# Fitting a nanobody to a bacterial NTF2 family protein

How can a binder cover aromatic and aliphatic side chains while also satisfying the charged and polar groups among them? That is the problem posed by this site on a bacterial nuclear transport factor 2 (NTF2) family protein.

Target sequence: MPTVDNLIEKQLMAIERKLWTNDPVLYKNNLLKGALLVFGETGVITRDFAVDAIKTENAENRKWAEVEFGAIHCVKLTEDVALLTYTVSSRWNYESTAVTALASSAYVKHGPDWKLAFHQQTPIPVHQKNNS

Starting nanobody: QVQLVESGGGLVQAGGSLRLSCAASGSISSFYIMGWYRQAPGKQRELVAAISNDGSTNYADSVKGRFTISRDNAKNTVYLQMNSLKPGDTAVYYCNLTKFLGGRVESYWGQGTQVTVSS

Modelled complex:
Amino acid sequence: MPTVDNLIEKQLMAIERKLWTNDPVLYKNNLLKGALLVFGETGVITRDFAVDAIKTENAENRKWAEVEFGAIHCVKLTEDVALLTYTVSSRWNYESTAVTALASSAYVKHGPDWKLAFHQQTPIPVHQKNNS
Amino acid sequence: QVQLVESGGGLVQAGGSLRLSCAASGSISSFYIMGWYRQAPGKQRELVAAISNDGSTNYADSVKGRFTISRDNAKNTVYLQMNSLKPGDTAVYYCNLTKFLGGRVESYWGQGTQVTVSS
């Protein structure tokens, strides 16, 4: 394994946890202006689009019932660039079953702060066909 | 509560053109992305093209230069102009509307329209 900086991993995961609260202020403050979010359904979403979408959608009575993180890996590529990967299981208050995804994030140091530059999710299917 | 209705599919010879339409109705928020997906029998559904509220577009490599996505905000309608059609474009085409909810996306799907490209 490459050297894992436990301090950096904790710092970046703390930022991911803030982003997963769906607070538009935390989103705007922790993403680079040019940050890109990637989903298979939409392609590339910009930071400003995501912030405005969150503001609009927070007007719904929707809350997380569950957000669980696992399989956290962090690699520091340079003094100012790091990659973070994790699994996330999330469930809205109106859902009976959680949804799981692999997440990949790239962070860059902007002054004293780490900011998200790139985020992509790969869904993990909840239902697998049985082999007979 | 979003309802999506596709139209414009059909049978066409290779090299021909079709224009798909998808009309969205119901409760539509301000920030969403509409797109087209396709699924051939026995294959997984794949992205063809997507267009955001601000007109930004994304295309699958297999259709770049041949397909053009556009939207008419006054009609809540998205279009897919398909030119230079190939037999490999044969599939059921689905309209999709996707909202970003922070951490997750939420998708709404149309019933699909068949496109068949003959040799």

Every structure here, like every gain, loss or tie, is computed rather than measured. Each step mutates the parent sequence, meaning the best design so far. Residues are numbered sequentially along each chain, not by an antibody scheme.

## 1. F31G

In the binder's CDR1 loop, Phe31 rests against the target's helical residues Phe49, Asp52 and Ala53. What does removing its side chain do?

The ranking hardly moves, and the parent stays. Gly31 only grazes the helix, suggesting that the ring contributes little overall.

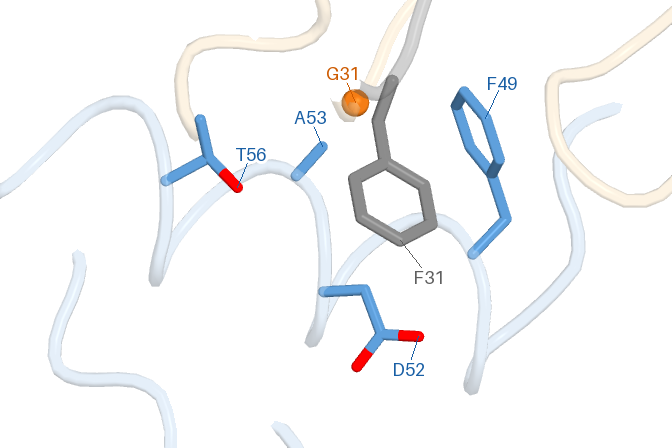
F31G, with the old side chain gray, the new residue orange, and target Phe49, Asp52, Ala53 and Thr56 blue. Dashes in these pictures mark polar contacts in a single prediction; the description keeps to bonds found in a majority of the models.

## 2. I33N+S52W+L101E+G103N

Binder Ile33 touches target Thr42, Ile45 and Phe49, and binder Ser52 brushes that same phenylalanine. In CDR3, Leu101 meets target Glu57, Arg62 and Trp92, while Gly103's backbone hydrogen-bonds to target Gln121. What if all four change?

The variant ranks about level and is set aside. Asn33 and Asn103 add hydrogen bonds, while Trp52 makes little contact. Glu101 pairs with target Arg62, but leaves Trp92 and sits near the like-charged Glu57. Gains and losses may cancel.

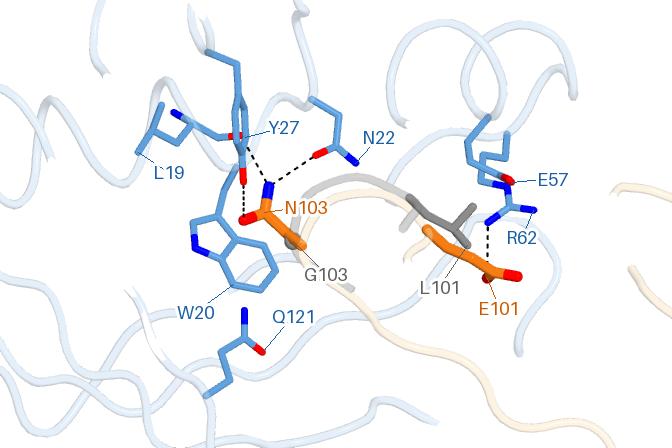
G103N and L101E, with target Trp20, Asn22, Glu57 and Arg62.

## 3. F100H

Binder Phe100 sits among target Tyr27, Leu37, Phe39, Ile45, Ala50, Ala53 and Ile54. How does a different aromatic ring fare?

Histidine makes a far poorer predicted binder, so Phe100 stays. The variant cannot be placed reliably on the target. A smaller, polar ring probably suits this greasy pocket badly.

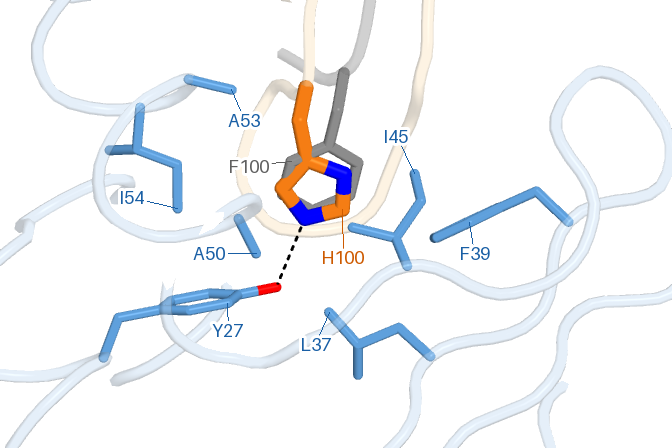
F100H, with target Tyr27, Leu37, Phe39, Ile45 and Ile54.

## 4. G103D

Binder Gly103 reaches target Gln121 through its backbone. What does an acidic side chain do here?

Computed binding is about unchanged, and glycine remains. Asp103 keeps that bond, touches target Leu19 and Trp20, and hydrogen-bonds to Tyr27 and the Trp20 backbone. The cost of stripping water from a charge may offset these additions.

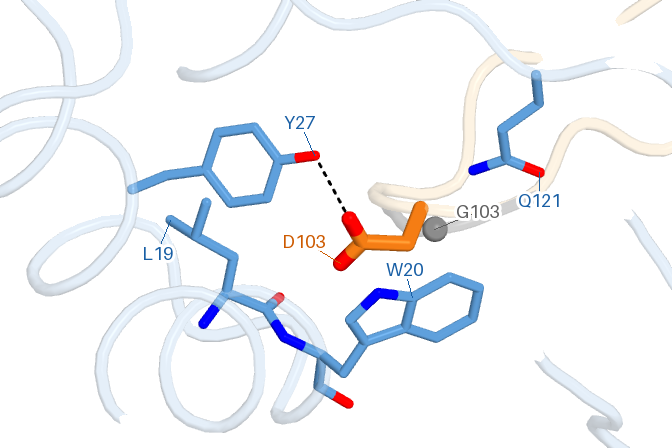
G103D, with target Leu19, Trp20, Tyr27 and Gln121.

## 5. F31V

What happens if a short, branched side chain replaces binder Phe31 against target Phe49, Asp52 and Ala53?

The design ranks higher and becomes the parent. Val31 touches the same residues, so the contacts alone do not explain the gain.

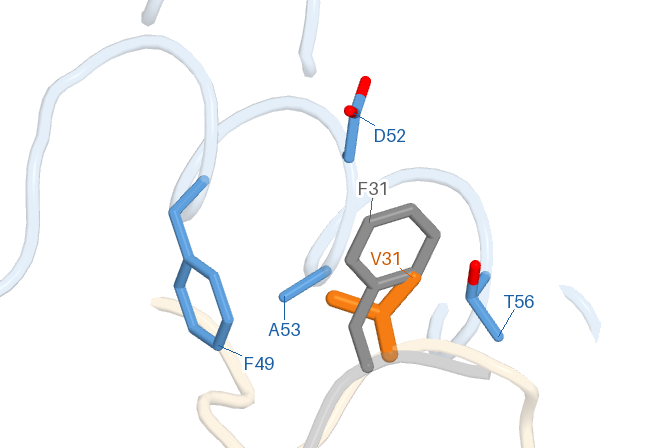
F31V, with target Phe49, Asp52, Ala53 and Thr56.

## 6. K99R+G103A+R104K+V105P

Binder Lys99 forms a salt bridge with target Glu57, Gly103 bonds to target Gln121, and Val105 touches target Phe39. Binder Arg104 engages target Trp20, Trp64, Ser90, Glu95 and Val99. How does CDR3 respond to these mutations together?

Computed binding drops sharply, and none is kept. No dependable complex emerges. Proline may distort the loop, or lysine may miss arginine's hydrogen bonds, but no single mutation can be blamed.

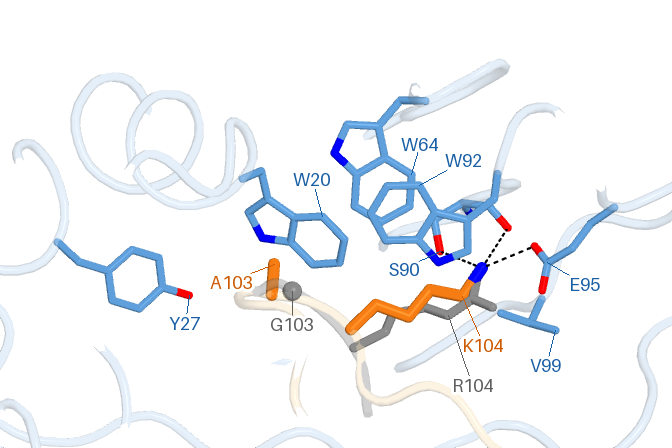
R104K and G103A, with target Trp20, Trp64, Ser90 and Glu95.

## 7. F100D

Binder Phe100 lies between target strand residues such as Phe39 and helical ones such as Ile54. What if aspartate takes its place?

The variant ranks far lower and is discarded. Its binding position is uncertain. As with histidine, the likely problem is a smaller, polar group in a hydrophobic pocket, now with a full charge.

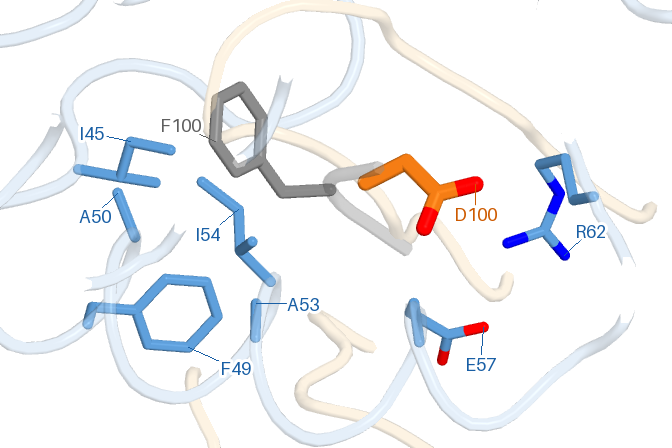
F100D laid onto the parent's pose, with target Ile45, Ala50, Ala53 and Ile54.

## 8. Y32A+S52R+N53Y+G103M

Binder Tyr32, along with Ser52 and Asn53 in CDR2, only skims target Phe49. Binder Gly103 has its backbone bond to target Gln121. What comes of replacing them all?

This is a better predicted binder and the new parent. Arg52 hydrogen-bonds to the target backbone at Thr42 and Val44, Tyr53 leans on target Phe49, and Ala32 makes little contact. Met103 nestles against target Leu19, Trp20 and His119, with backbone bonds to Asn22, Tyr27 and Gln121. Both packing and hydrogen bonding plausibly help, though this step cannot divide the credit.

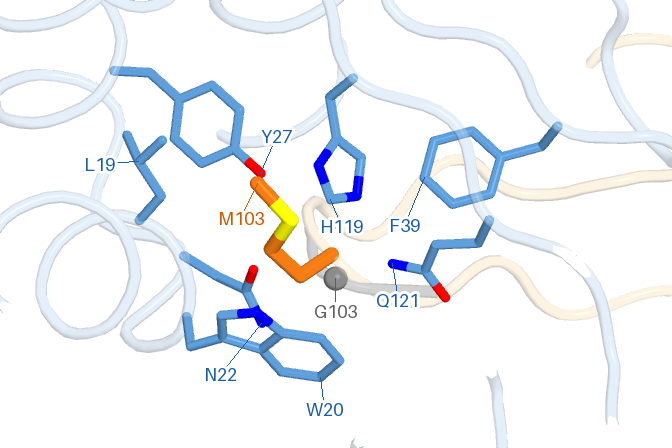
G103M, with target Leu19, Trp20, Tyr27, His119 and Gln121.

## 9. R52S

Binder Arg52 now reaches the backbone of target Thr42 and Val44. Does returning it to serine matter?

The reversal is expected to hurt, so arginine stays. Ser52 holds no stable contact with the target, suggesting that arginine's long reach contributes in its own right.

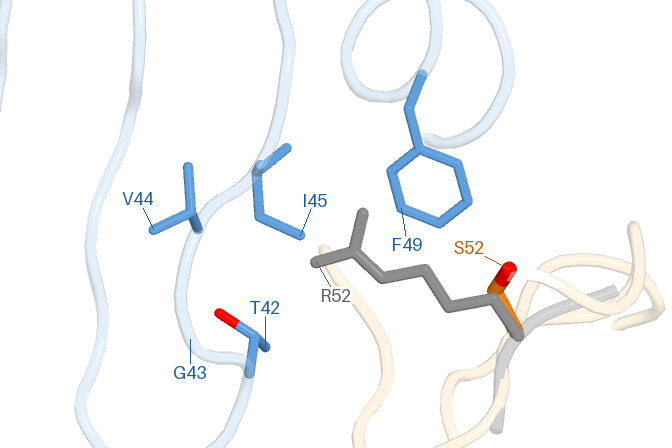
R52S, with target Thr42, Gly43, Val44 and Phe49.

## 10. L101V

Binder Leu101 lies against target Glu57, Arg62 and Trp92, with a backbone bond to Asn22. What does shortening it do?

Computed binding goes up, and Val101 joins the parent. It keeps the packing partners but loses the backbone bond. Meanwhile, binder Ser29 moves its hydrogen bond from target Glu57 to Thr56, and binder Ser30 picks up Glu57. The compact side chain may let the nanobody settle differently.

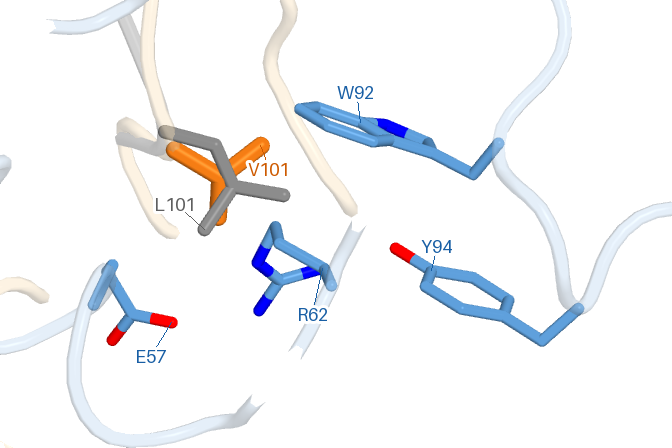
L101V, with target Glu57, Arg62, Trp92 and Tyr94.

## 11. R104T

Binder Arg104 touches target Trp64, Trp92 and Val99, hydrogen-bonds to Ser90 and pairs with Glu95. How does a small, neutral residue compare?

It ranks about the same, and the parent stands. Thr104 contacts target Trp20 and Trp64 and hydrogen-bonds to Trp92, perhaps compensating for the lost interactions.

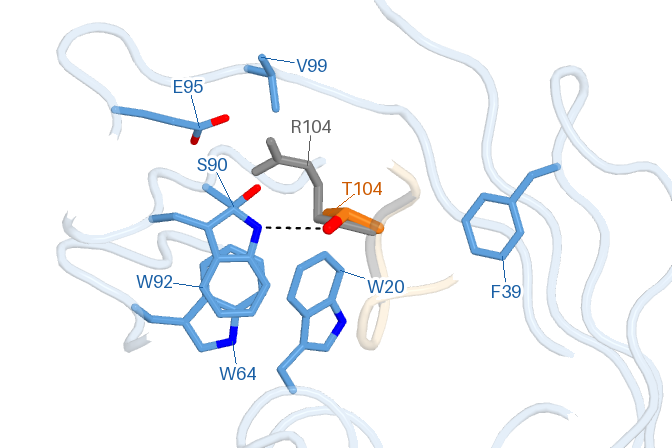
R104T, with target Trp20, Trp64, Ser90, Trp92 and Glu95.

## 12. I33L

In the current parent, Ile33 only grazes target Glu41 and Thr42. Does moving its branch point make a difference?

Predicted binding holds steady, and isoleucine is retained. Leu33 just brushes target Glu41, so there is probably little contact to gain or lose.

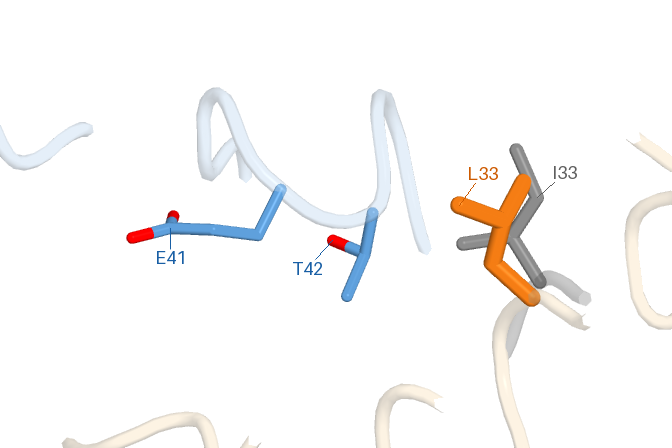
I33L, with target Glu41 and Thr42.

## 13. R52I

Binder Arg52 donates hydrogen bonds to target Thr42 and Val44. What about a hydrophobic residue there?

The variant ranks lower and is dropped. Like serine, isoleucine finds no lasting contact, which supports the inference that those bonds to the target backbone matter.

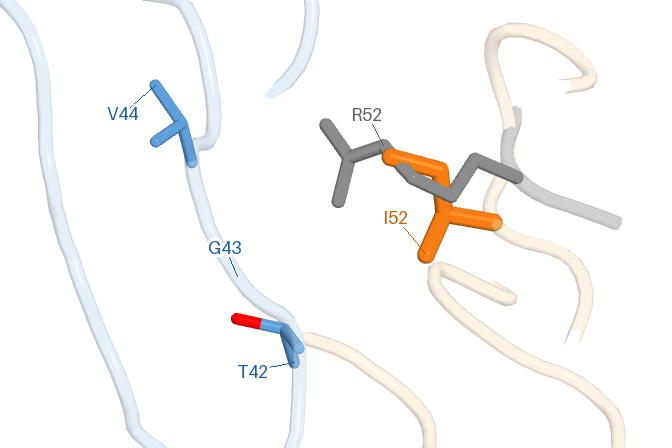
R52I, with target Thr42, Gly43 and Val44.

## 14. V101Q

Binder Val101 touches the target's charged Glu57 and Arg62 and its aromatic Trp92. How does an amide fare in this mixed setting?

It gives a much poorer predicted binder, so valine remains. Gln101 regains the backbone bond to target Asn22 but loses Trp92, and binder Ser30 loses its helix contacts. Lost hydrophobic packing is a plausible cause. Glutamate also left Trp92 in step 2 without a net penalty, but it had a salt bridge and accompanying mutations.

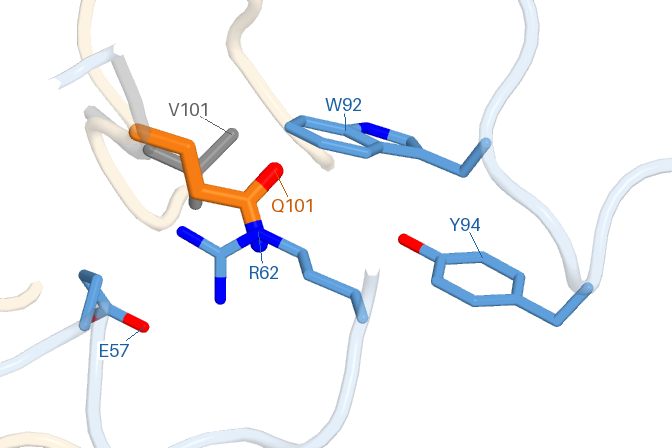
V101Q, with target Glu57, Arg62, Trp92 and Tyr94.

## 15. T98K

Binder Thr98 rests against target Glu41 and Thr42. What does a positive charge do beside that glutamate?

The ranking is essentially unchanged, and threonine stays. Lys98 touches target Glu41 without forming a salt bridge, which may be why the charge brings no benefit.

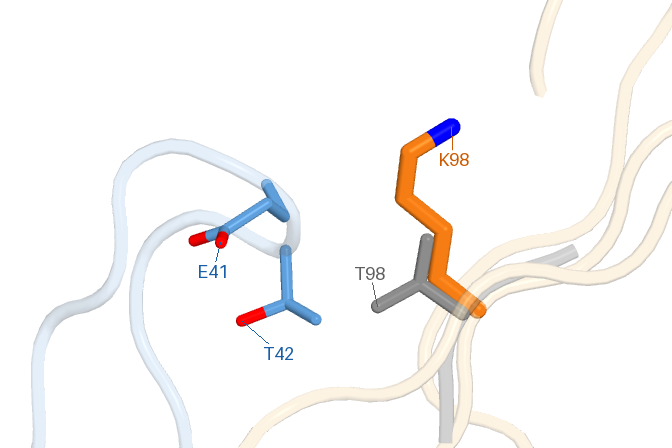
T98K, with target Glu41 and Thr42.

## 16. I33V

Binder Ile33 lies at the fringe of target Glu41 and Thr42. What if it loses a carbon?

Computed binding is about the same, and the parent is kept. Val33 makes similarly faint contact, consistent with a peripheral position.

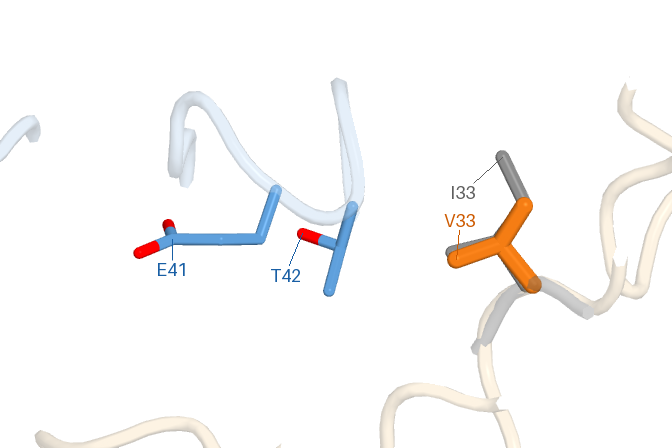
I33V, with target Glu41 and Thr42.

## What this target wants

The best design comes from step 10. It carries F31V+Y32A+S52R+N53Y+L101V+G103M and is a far better predicted binder than the start, with a confidently modelled interface.

Final sequence: QVQLVESGGGLVQAGGSLRLSCAASGSISSVAIMGWYRQAPGKQRELVAAIRYDGSTNYADSVKGRFTISRDNAKNTVYLQMNSLKPGDTAVYYCNLTKFVGMRVESYWGQGTQVTVSS

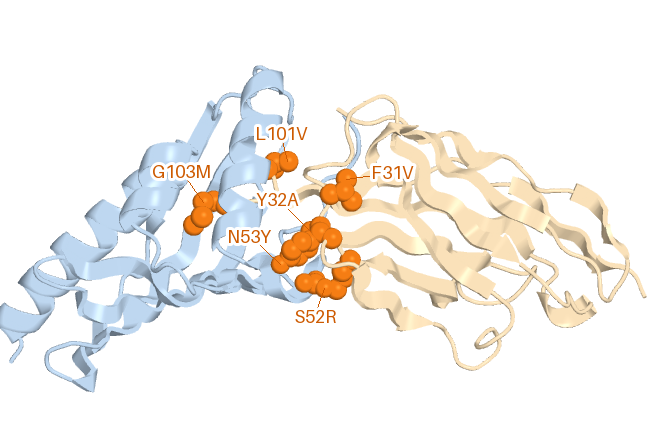
The final complex, with the target pale blue, the binder pale orange and the side chains that differ from the start as orange spheres.

The predictions favor a hydrophobic center in the binder's CDR3. Phe100 fills the pocket between the target's helices and strands, and compact Val101 meets target Trp92. Met103 covers target Leu19, Trp20 and His119, although its benefit, like those of Ala32 and Tyr53, is never isolated.

Around that center, they favor arginine at binder position 52, reaching the target backbone, and valine at 31. There is more freedom at 33, 98 and 104, where the single mutations tried are neutral.

They argue against histidine or aspartate at 100, glutamine at 101, serine or isoleucine in place of Arg52, and the combined CDR3 changes of step 6. Extra hydrogen bonds or a nearby opposite charge do not by themselves ensure better computed binding.